The target is peptide deformylase from the PVC group of bacteria.

Target sequence: MSLPICTYGNPVLRQKAVEVMNVDAEIHELVKDMFETMYAEKGVGLAAEQVGRTERIFIVDIPADSDVGDDGRRENPAVEMPLVFINPKITGHTEEIQVGPEGCLSFPDIFANVERWYEVDAEYIDRDGLPRTIHAKGLLARAIQHELDHLDGVLLVDRMSHVKKVAIGGKLKRLVKETKKAL

Starting minibinder: MEEIDIEFLKNLSYFEILKKILKVVNKEVKDIHYSAIMHSLRRYEGDEEKEKFILEVIIEEMIEYIKEKKDPSERTRKVIRFLREVLKFLEEN

Structure prediction before any mutation:
């Protein structure tokens, strides 16, 4: 079942996510609903807090044709989509930075340039309850960093430049008002 | 190869226009990564008004990034001028 997206101004987005102790039937149902929600909104990533849950879970599904660098080659050819990240953490990164626009389903019609590590390593529990590691580059690395931020209550507005935040201050204020009306 | 005939853009989808822009920009400004930018437009595929809006936002963000992060040069001025010409084209269509 597709779930409502929590937008900026909803206090749930600022909570630190709670670790999942057992990957059980309730977790499987949440993951299923999260995928349905993400696909309906045409996102490549979604964190549980964006659907009003506080489990330490995010999902990622990057289309193969979006996983392509400027040389035309796949950046993460060995990674099969979709991915479920339970209790994730970044364990390492390279020094290279990527810069580019990020959007977020919790910030409708808002985009900002955000600096992210180009490559990251992460550990997580998968949807079957098994420990996994991943080495990710490019858009996948960006998505992992973006969604992990959500689990720590860190939002797009925290990553944009001060100049950008001032420039869209009115838009952010209106979004918060609309969110609070819907609560 | 760095110059794009603006009249040629009339025959391209917004997604194809973005691909052309990225080839020009990445040749001159290397640290803008392709996959994140392409996805930003693809999210609104099928909604022409949203595609146009997002393409305009992407171009504006590229211009602001180049102005903020790069020393002024004839190369960077040429890239900014090109991006502004594409914006003008989008307003006409």
């Amino acid at each position: 079942m597709s779930l409502p997206i929590c937008t900026y101004g909803n206090p749930v987005l600022r909570q630190k996510a709670v670790e999942v102790m057992n990957v059980d039937a309730e977790i499987h149902e949440l993951v299923k609903d999260m995928f349905e929600t993400m696909y309906a909104e045409k996102g490549v990533g979604l964190a549980a807090e964006q659907v009003g849950r506080t489990e330490r879970i995010f999902i990622v599904d990057i289309p193969a044709d979006s996983d392509v660098g400027d040389d035309g080659r796949r950046e993460n050819p060995a990674v099969e989509m979709p991915l479920v990240f339970i209790n994730p953490k970044i364990t390492g990164h390279t020094e290279e930075i990527q810069v580019g626009p990020e959007g977020c389903l919790s910030f409708p019609d808002i985009f900002a340039n955000v600096e992210r590590w180009y490559e990251v390593d992460a550990e997580y529990i998968d949807r079957d309850g098994l420990p996994r590691t991943i080495h990710a580059k490019g858009l996948l690395a960006r998505a992992i960093q973006h969604e992990l931020d959500h689990l720590d209550g860190v939002l797009l507005v925290d990553r944009m430049s001060h100049v950008k935040k001032v420039a869209i201050g009115g838009k952010l204020k209106r979004l918060v008002k609309e969110t609070k009306k819907a609560l | 190869m760095e110059e794009i005939d603006i009249e040629f853009l009339k025959n391209l989808s917004y997604f194809e226009i973005l691909k052309k822009i990225l080839k020009v920009v990445n040749k001159e400004v290397k640290d803008i990564h392709y996959s994140a930018i392409m996805h930003s437009l693809r999210r609104y595929e099928g909604d022409e008004e949203k595609e146009k809006f997002i393409l305009e936002v992407i171009i504006e963000e590229m211009i602001e990034y180049i102005k903020e992060k790069k020393d002024p040069s004839e190369r960077t001025r040429k890239v900014i001028r090109f991006l502004r010409e594409v914006l003008k084209f989008l307003e006409e269509n």

All structures and changes in binding described here came from prediction, not from measurement.

The first variant, Y34N/I37A, was predicted to stabilize the complex greatly and became the parent sequence. The starting design had no reliable placement on the target. Now, from the binder's third helix, N34 hydrogen-bonded to target D70 and A37 rested against target P101. Smaller side chains may have let this helix approach, though their contributions could not be separated.

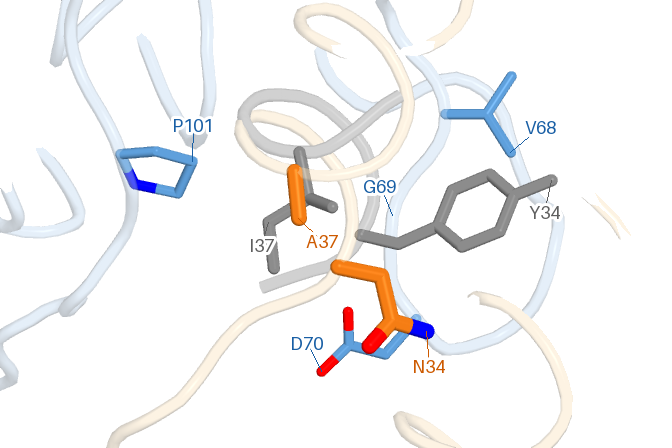
Y34N/I37A near target D70 and P101, with old side chains in gray, new ones in orange and target residues in blue. In every panel, a dashed line is a polar contact in that particular model; the discussion ignores those that don't recur across predictions.

H33N/S35M gave a large predicted loss. Binder loop residue H33 had touched target Q98 and Y118 and formed a backbone hydrogen bond with target V99, while S35 in helix 3 grazed the surface around target S66 and L139. The variant had no dependable binding mode, perhaps because methionine needed more room than serine.

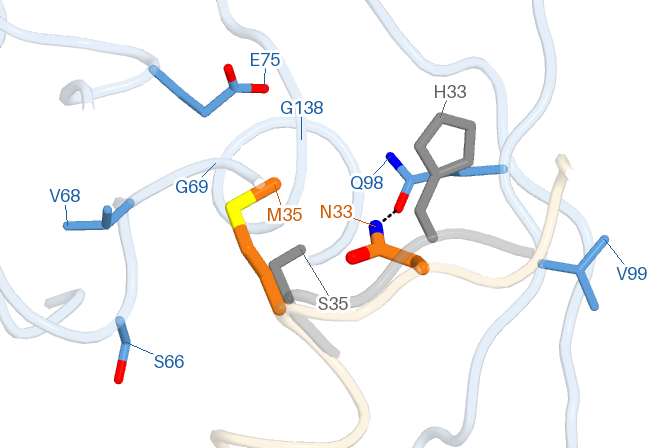
H33N/S35M beside target S66, V68, Q98 and V99.

I32E/I54F was expected to be a much weaker binder. The binder's I32 had brushed target D70 and V99, and its I54, in helix 4, had lain against target F111. Added charge near D70 or added bulk near F111 might explain why the complex could no longer be placed with confidence.

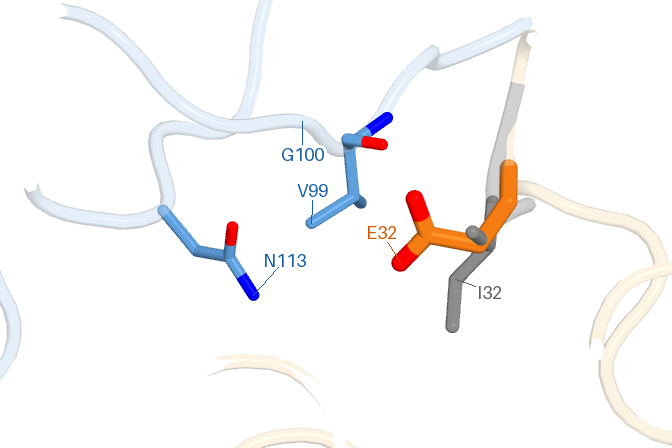
I32E near target V99, G100 and N113.

For S40P/R43I, the predicted effect was strongly negative, leaving no convincing arrangement. In binder helix 3, S40 had skimmed target P101 and F111, and R43 had hydrogen-bonded to the backbone of target E41 and K42. Proline tends to break helices, and isoleucine's side chain cannot donate hydrogen bonds.

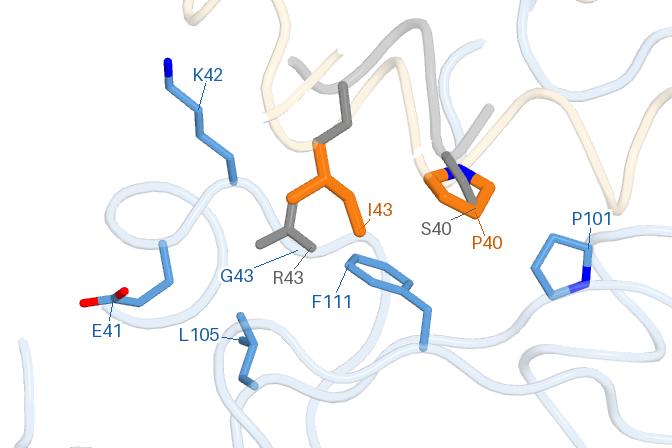
S40P/R43I near target E41, K42, P101 and F111.

H33S strengthened the modelled interaction and was carried forward. Serine kept the backbone bond to target V99 and traded histidine's packing against target Q98 and Y118 for a hydrogen bond to Q98. Although binder N34 lost its backbone bond to target D70, a small residue seemed to suit this strand edge.

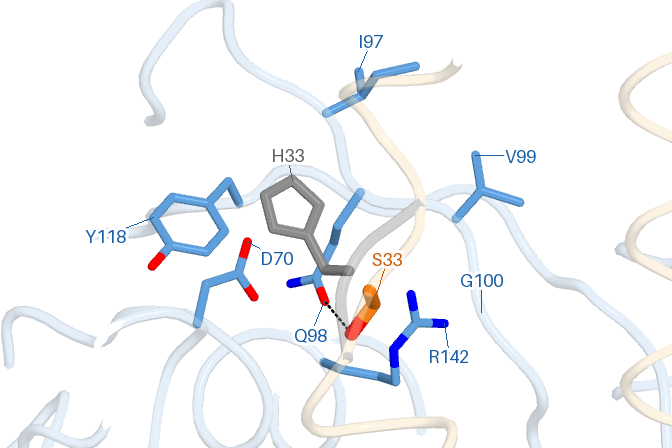
H33S beside target Q98, V99 and Y118.

S33F/S35F/H39N/R43E was predicted to destabilize the complex severely, and no trustworthy structure emerged. Two binder serines at the interface became bulky rings. Also replaced were binder H39, which had nestled against target V44 and L139 and hydrogen-bonded to target S66, and binder R43, whose donor groups gave way to an acid. Any of these could have been responsible.

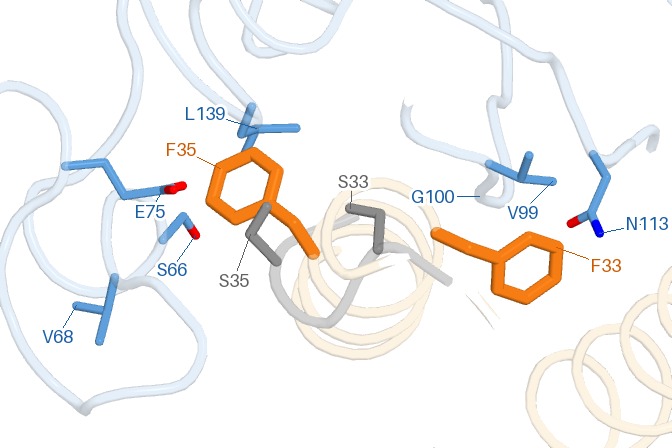
S33F/S35F laid onto the parent's pose, near target S66, V68, V99 and L139.

N34S/S40L brought a predicted gain and became the parent sequence. Binder S34 still hydrogen-bonded to target D70, and L40 reached both target P101 and F111, where serine had met only P101. Fuller coverage of this nonpolar patch plausibly outweighed the loss of binder S33's bond to target Q98 and binder R42's salt bridge to target D65.

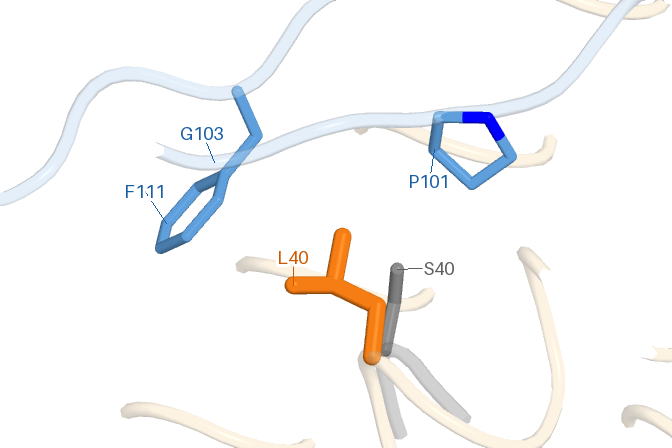
S40L beside target P101 and F111.

I54W/E61Q was expected to be a weaker binder. In binder helix 4, W54 touched target D109 as well as F111, and Q61 bonded to the backbone of target F111 and N113. However, two salt bridges disappeared, binder E61 to target K164 and binder K50 to target D109, as did binder F53's contact with F111. Tryptophan may have crowded its neighbors.

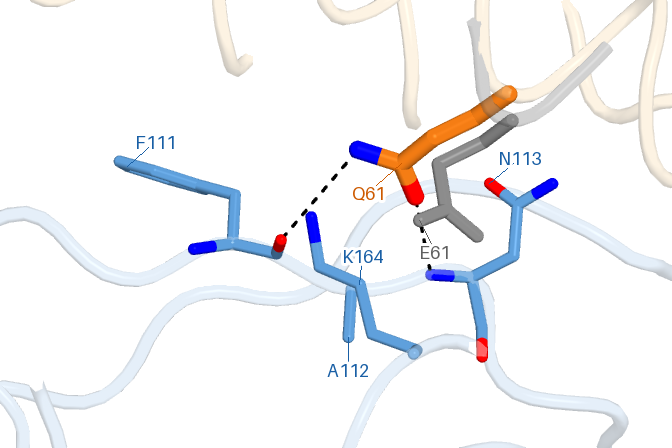
E61Q near target F111, A112, N113 and K164.

R43N/M62T left predicted binding about the same, and the parent sequence stayed. Binder N43 kept a hydrogen bond to the backbone of target K42 but not E41, while binder position 62 still only grazed target N113. A shorter, neutral donor apparently sufficed at 43.

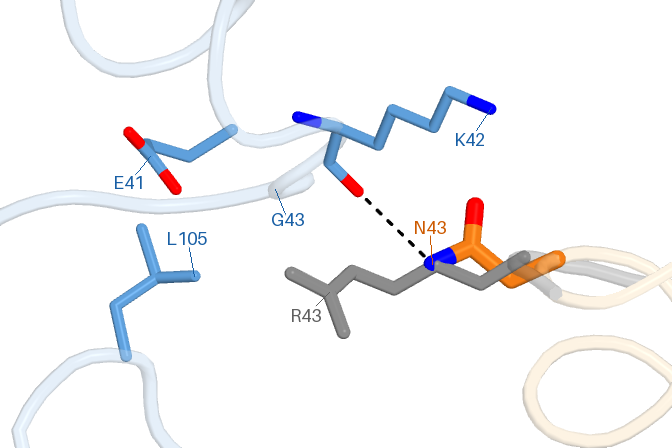
R43N near target E41 and K42.

Y65I made the modelled interaction much weaker. In binder helix 4, isoleucine kept tyrosine's contact with target V99 and added target N113, and new hydrogen bonds appeared elsewhere. The contacts did not explain the loss.

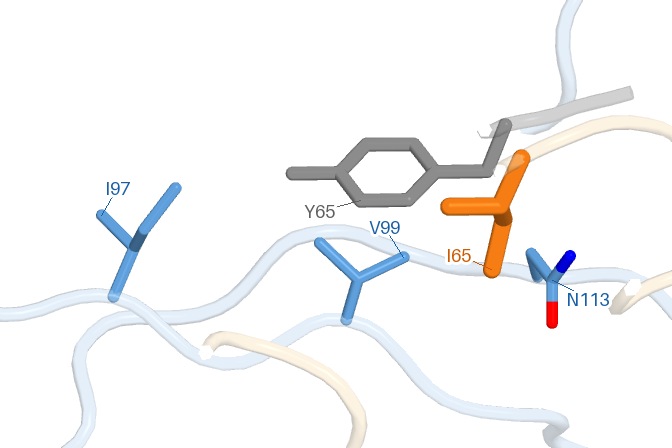
Y65I beside target I97, V99 and N113.

With D31I/K50R came a large predicted loss. The binder kept both the backbone bond from loop position 31 to target V99 and the salt bridge from position 50 to target D109. Only binder A36's contact with target G100 vanished, leaving the cause unclear.

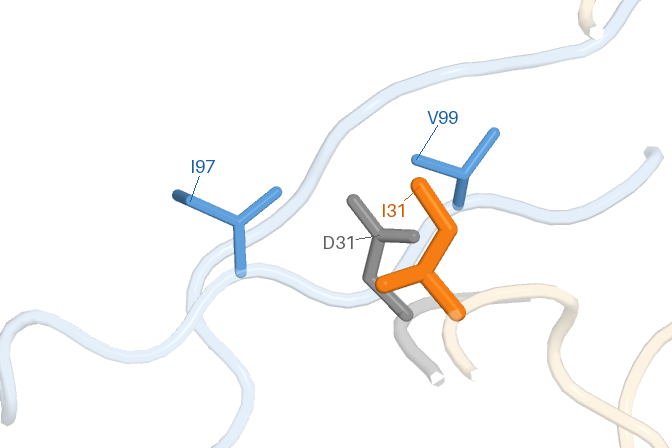
D31I beside target I97 and V99.

The predicted effect of S33A/H39M/V57N/Y65E was negative. Binder A33 retained its backbone bond to target V99, but binder D31 lost its own. On the binder's helices, M39 covered target V44 and L139 without bonding to target S66, N57 put a polar group against target F111, and E65 sat near the like charge of target E115. Each was a plausible cost.

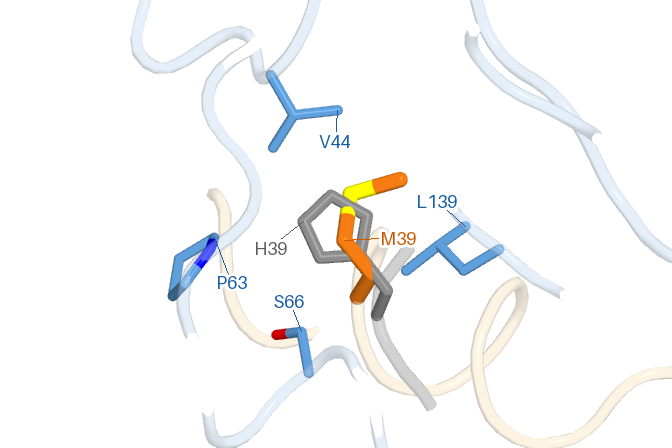
H39M among target V44, S66 and L139.

R42F/I58L was predicted to destabilize the complex greatly. Binder R42 had hydrogen-bonded to target S66, whereas phenylalanine found no lasting partner, suggesting that this spot favored a polar residue. Binder L58 still met target P101, but binder V57 lost its contact with target F111.

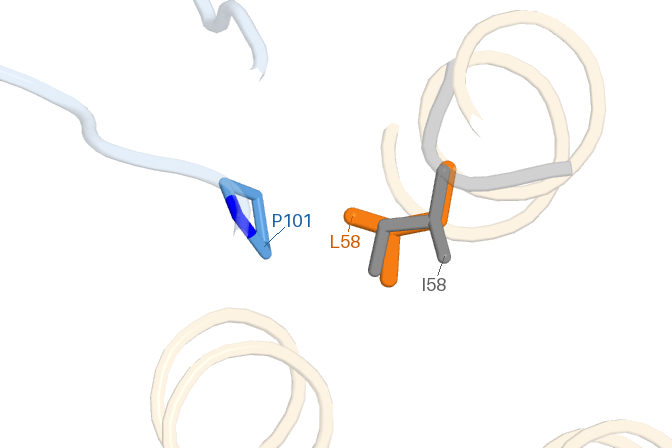
I58L beside target P101.

D31N/A37S/H39R/Y65N was expected to be a far weaker binder. Binder N31 and S37 kept their predecessors' contacts, but N65 hardly reached target V99. Binder R39 bonded to the backbone of target K42 instead of to target S66, which also lost its bond with binder R42. Leaving S66 without these partners may have contributed.

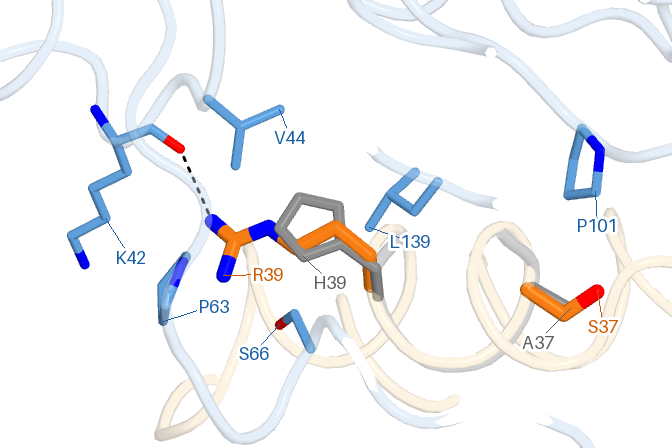
A37S/H39R near target K42, V44, S66, P101 and L139.

A37R/I54L produced a steep predicted loss. Binder R37 added a hydrogen bond to the backbone of target V99, but binder F53, L54 and V57 all lost touch with target F111, and binder K50 lost its salt bridge. A long side chain at 37 or a differently branched one at 54 may have displaced helix 4.

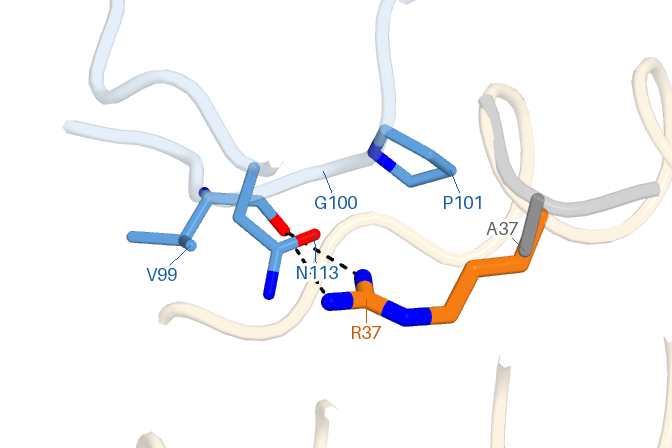
A37R near target V99, G100 and P101.

V29N/I32V/E61L/Y65I was predicted to stabilize the complex and became the parent sequence. In the binder loop, N29 made no lasting contact and V32 only brushed target V99. Binder L61 gave up glutamate's salt bridge to target K164 but spread across target P101, F111, A112 and N113, while binder E64 took over the bridge and binder R42 regained its own with target D65. Binder I65 met target V99 and N113, as before. Since Y65I alone had fared badly, the accompanying mutations evidently mattered, with L61's nonpolar packing a likely but unisolated cause.

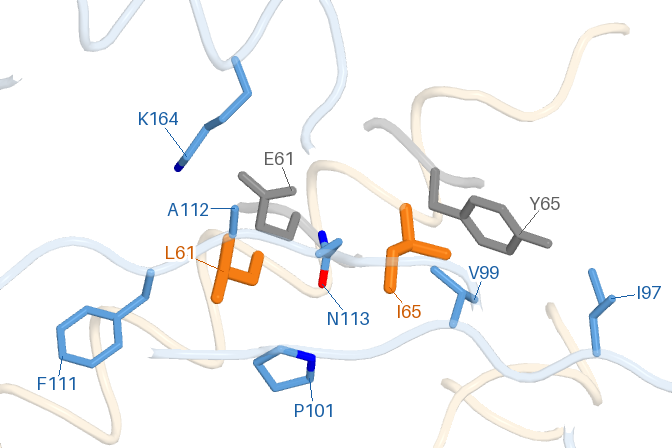
E61L/Y65I beside target V99, P101, F111, N113 and K164.

I21L/D31Q/H39Q/I65A had an essentially neutral predicted effect and was not kept. Binder L21 stayed off the interface, Q31 lost the backbone bond to target V99, and A65 scarcely touched the target. Binder Q39 preserved histidine's packing and its hydrogen bond to target S66, suggesting that glutamine could fill the same role.

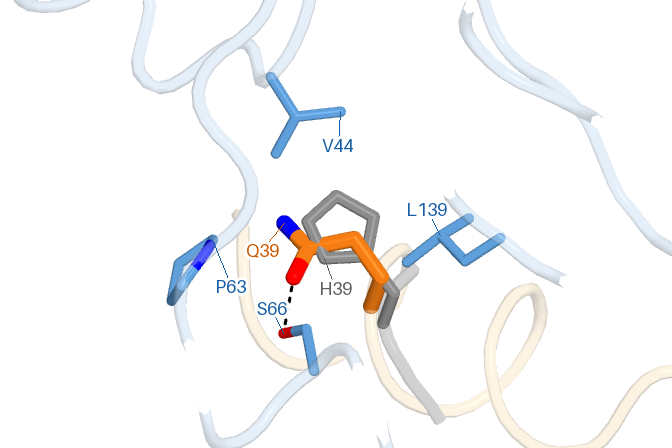
H39Q among target V44, S66 and L139.

The best design overall carried V29N/I32V/H33S/Y34S/I37A/S40L/E61L/Y65I. It had a confidently modelled interface and was expected to be a far stronger binder than the start.

Its sequence: MEEIDIEFLKNLSYFEILKKILKVVNKENKDVSSSAAMHLLRRYEGDEEKEKFILEVIIELMIEIIKEKKDPSERTRKVIRFLREVLKFLEEN

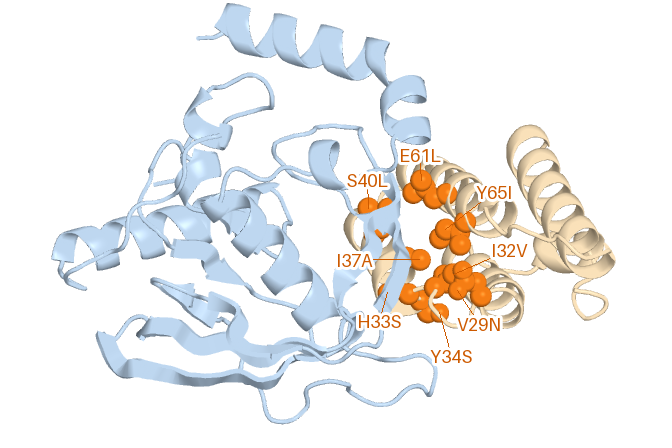
The whole final complex, with the target in pale blue, the binder in pale orange and side chains that differ from the start as orange spheres.

The predictions favored nonpolar cover for target P101 and F111, supplied by a small A37 and aliphatic L40, I54, V57 and L61 on the binder. Beside this patch, binder D31 and S33 paired their backbones with target V99, and serine was preferred to histidine at 33.

Around these contacts, the predictions favored polar partners: binder N26 and S34 for target D70, binder R42 for target D65 and S66, and binder E64 for target K164. Binder 39 suited histidine or glutamine, which could both pack against target V44 and L139 and bond to S66. Binder 43 suited a donor, arginine or asparagine, for the target backbone at K42.

The predictions disfavored variants with bulk at binder 35 or 37, proline at 40, phenylalanine at 42, replacements for I54, or an acid at 32, 43 or 65, although these were only tested in combinations. Isoleucine at binder 65 depended on its context, so extra contacts alone were no guarantee of a predicted gain.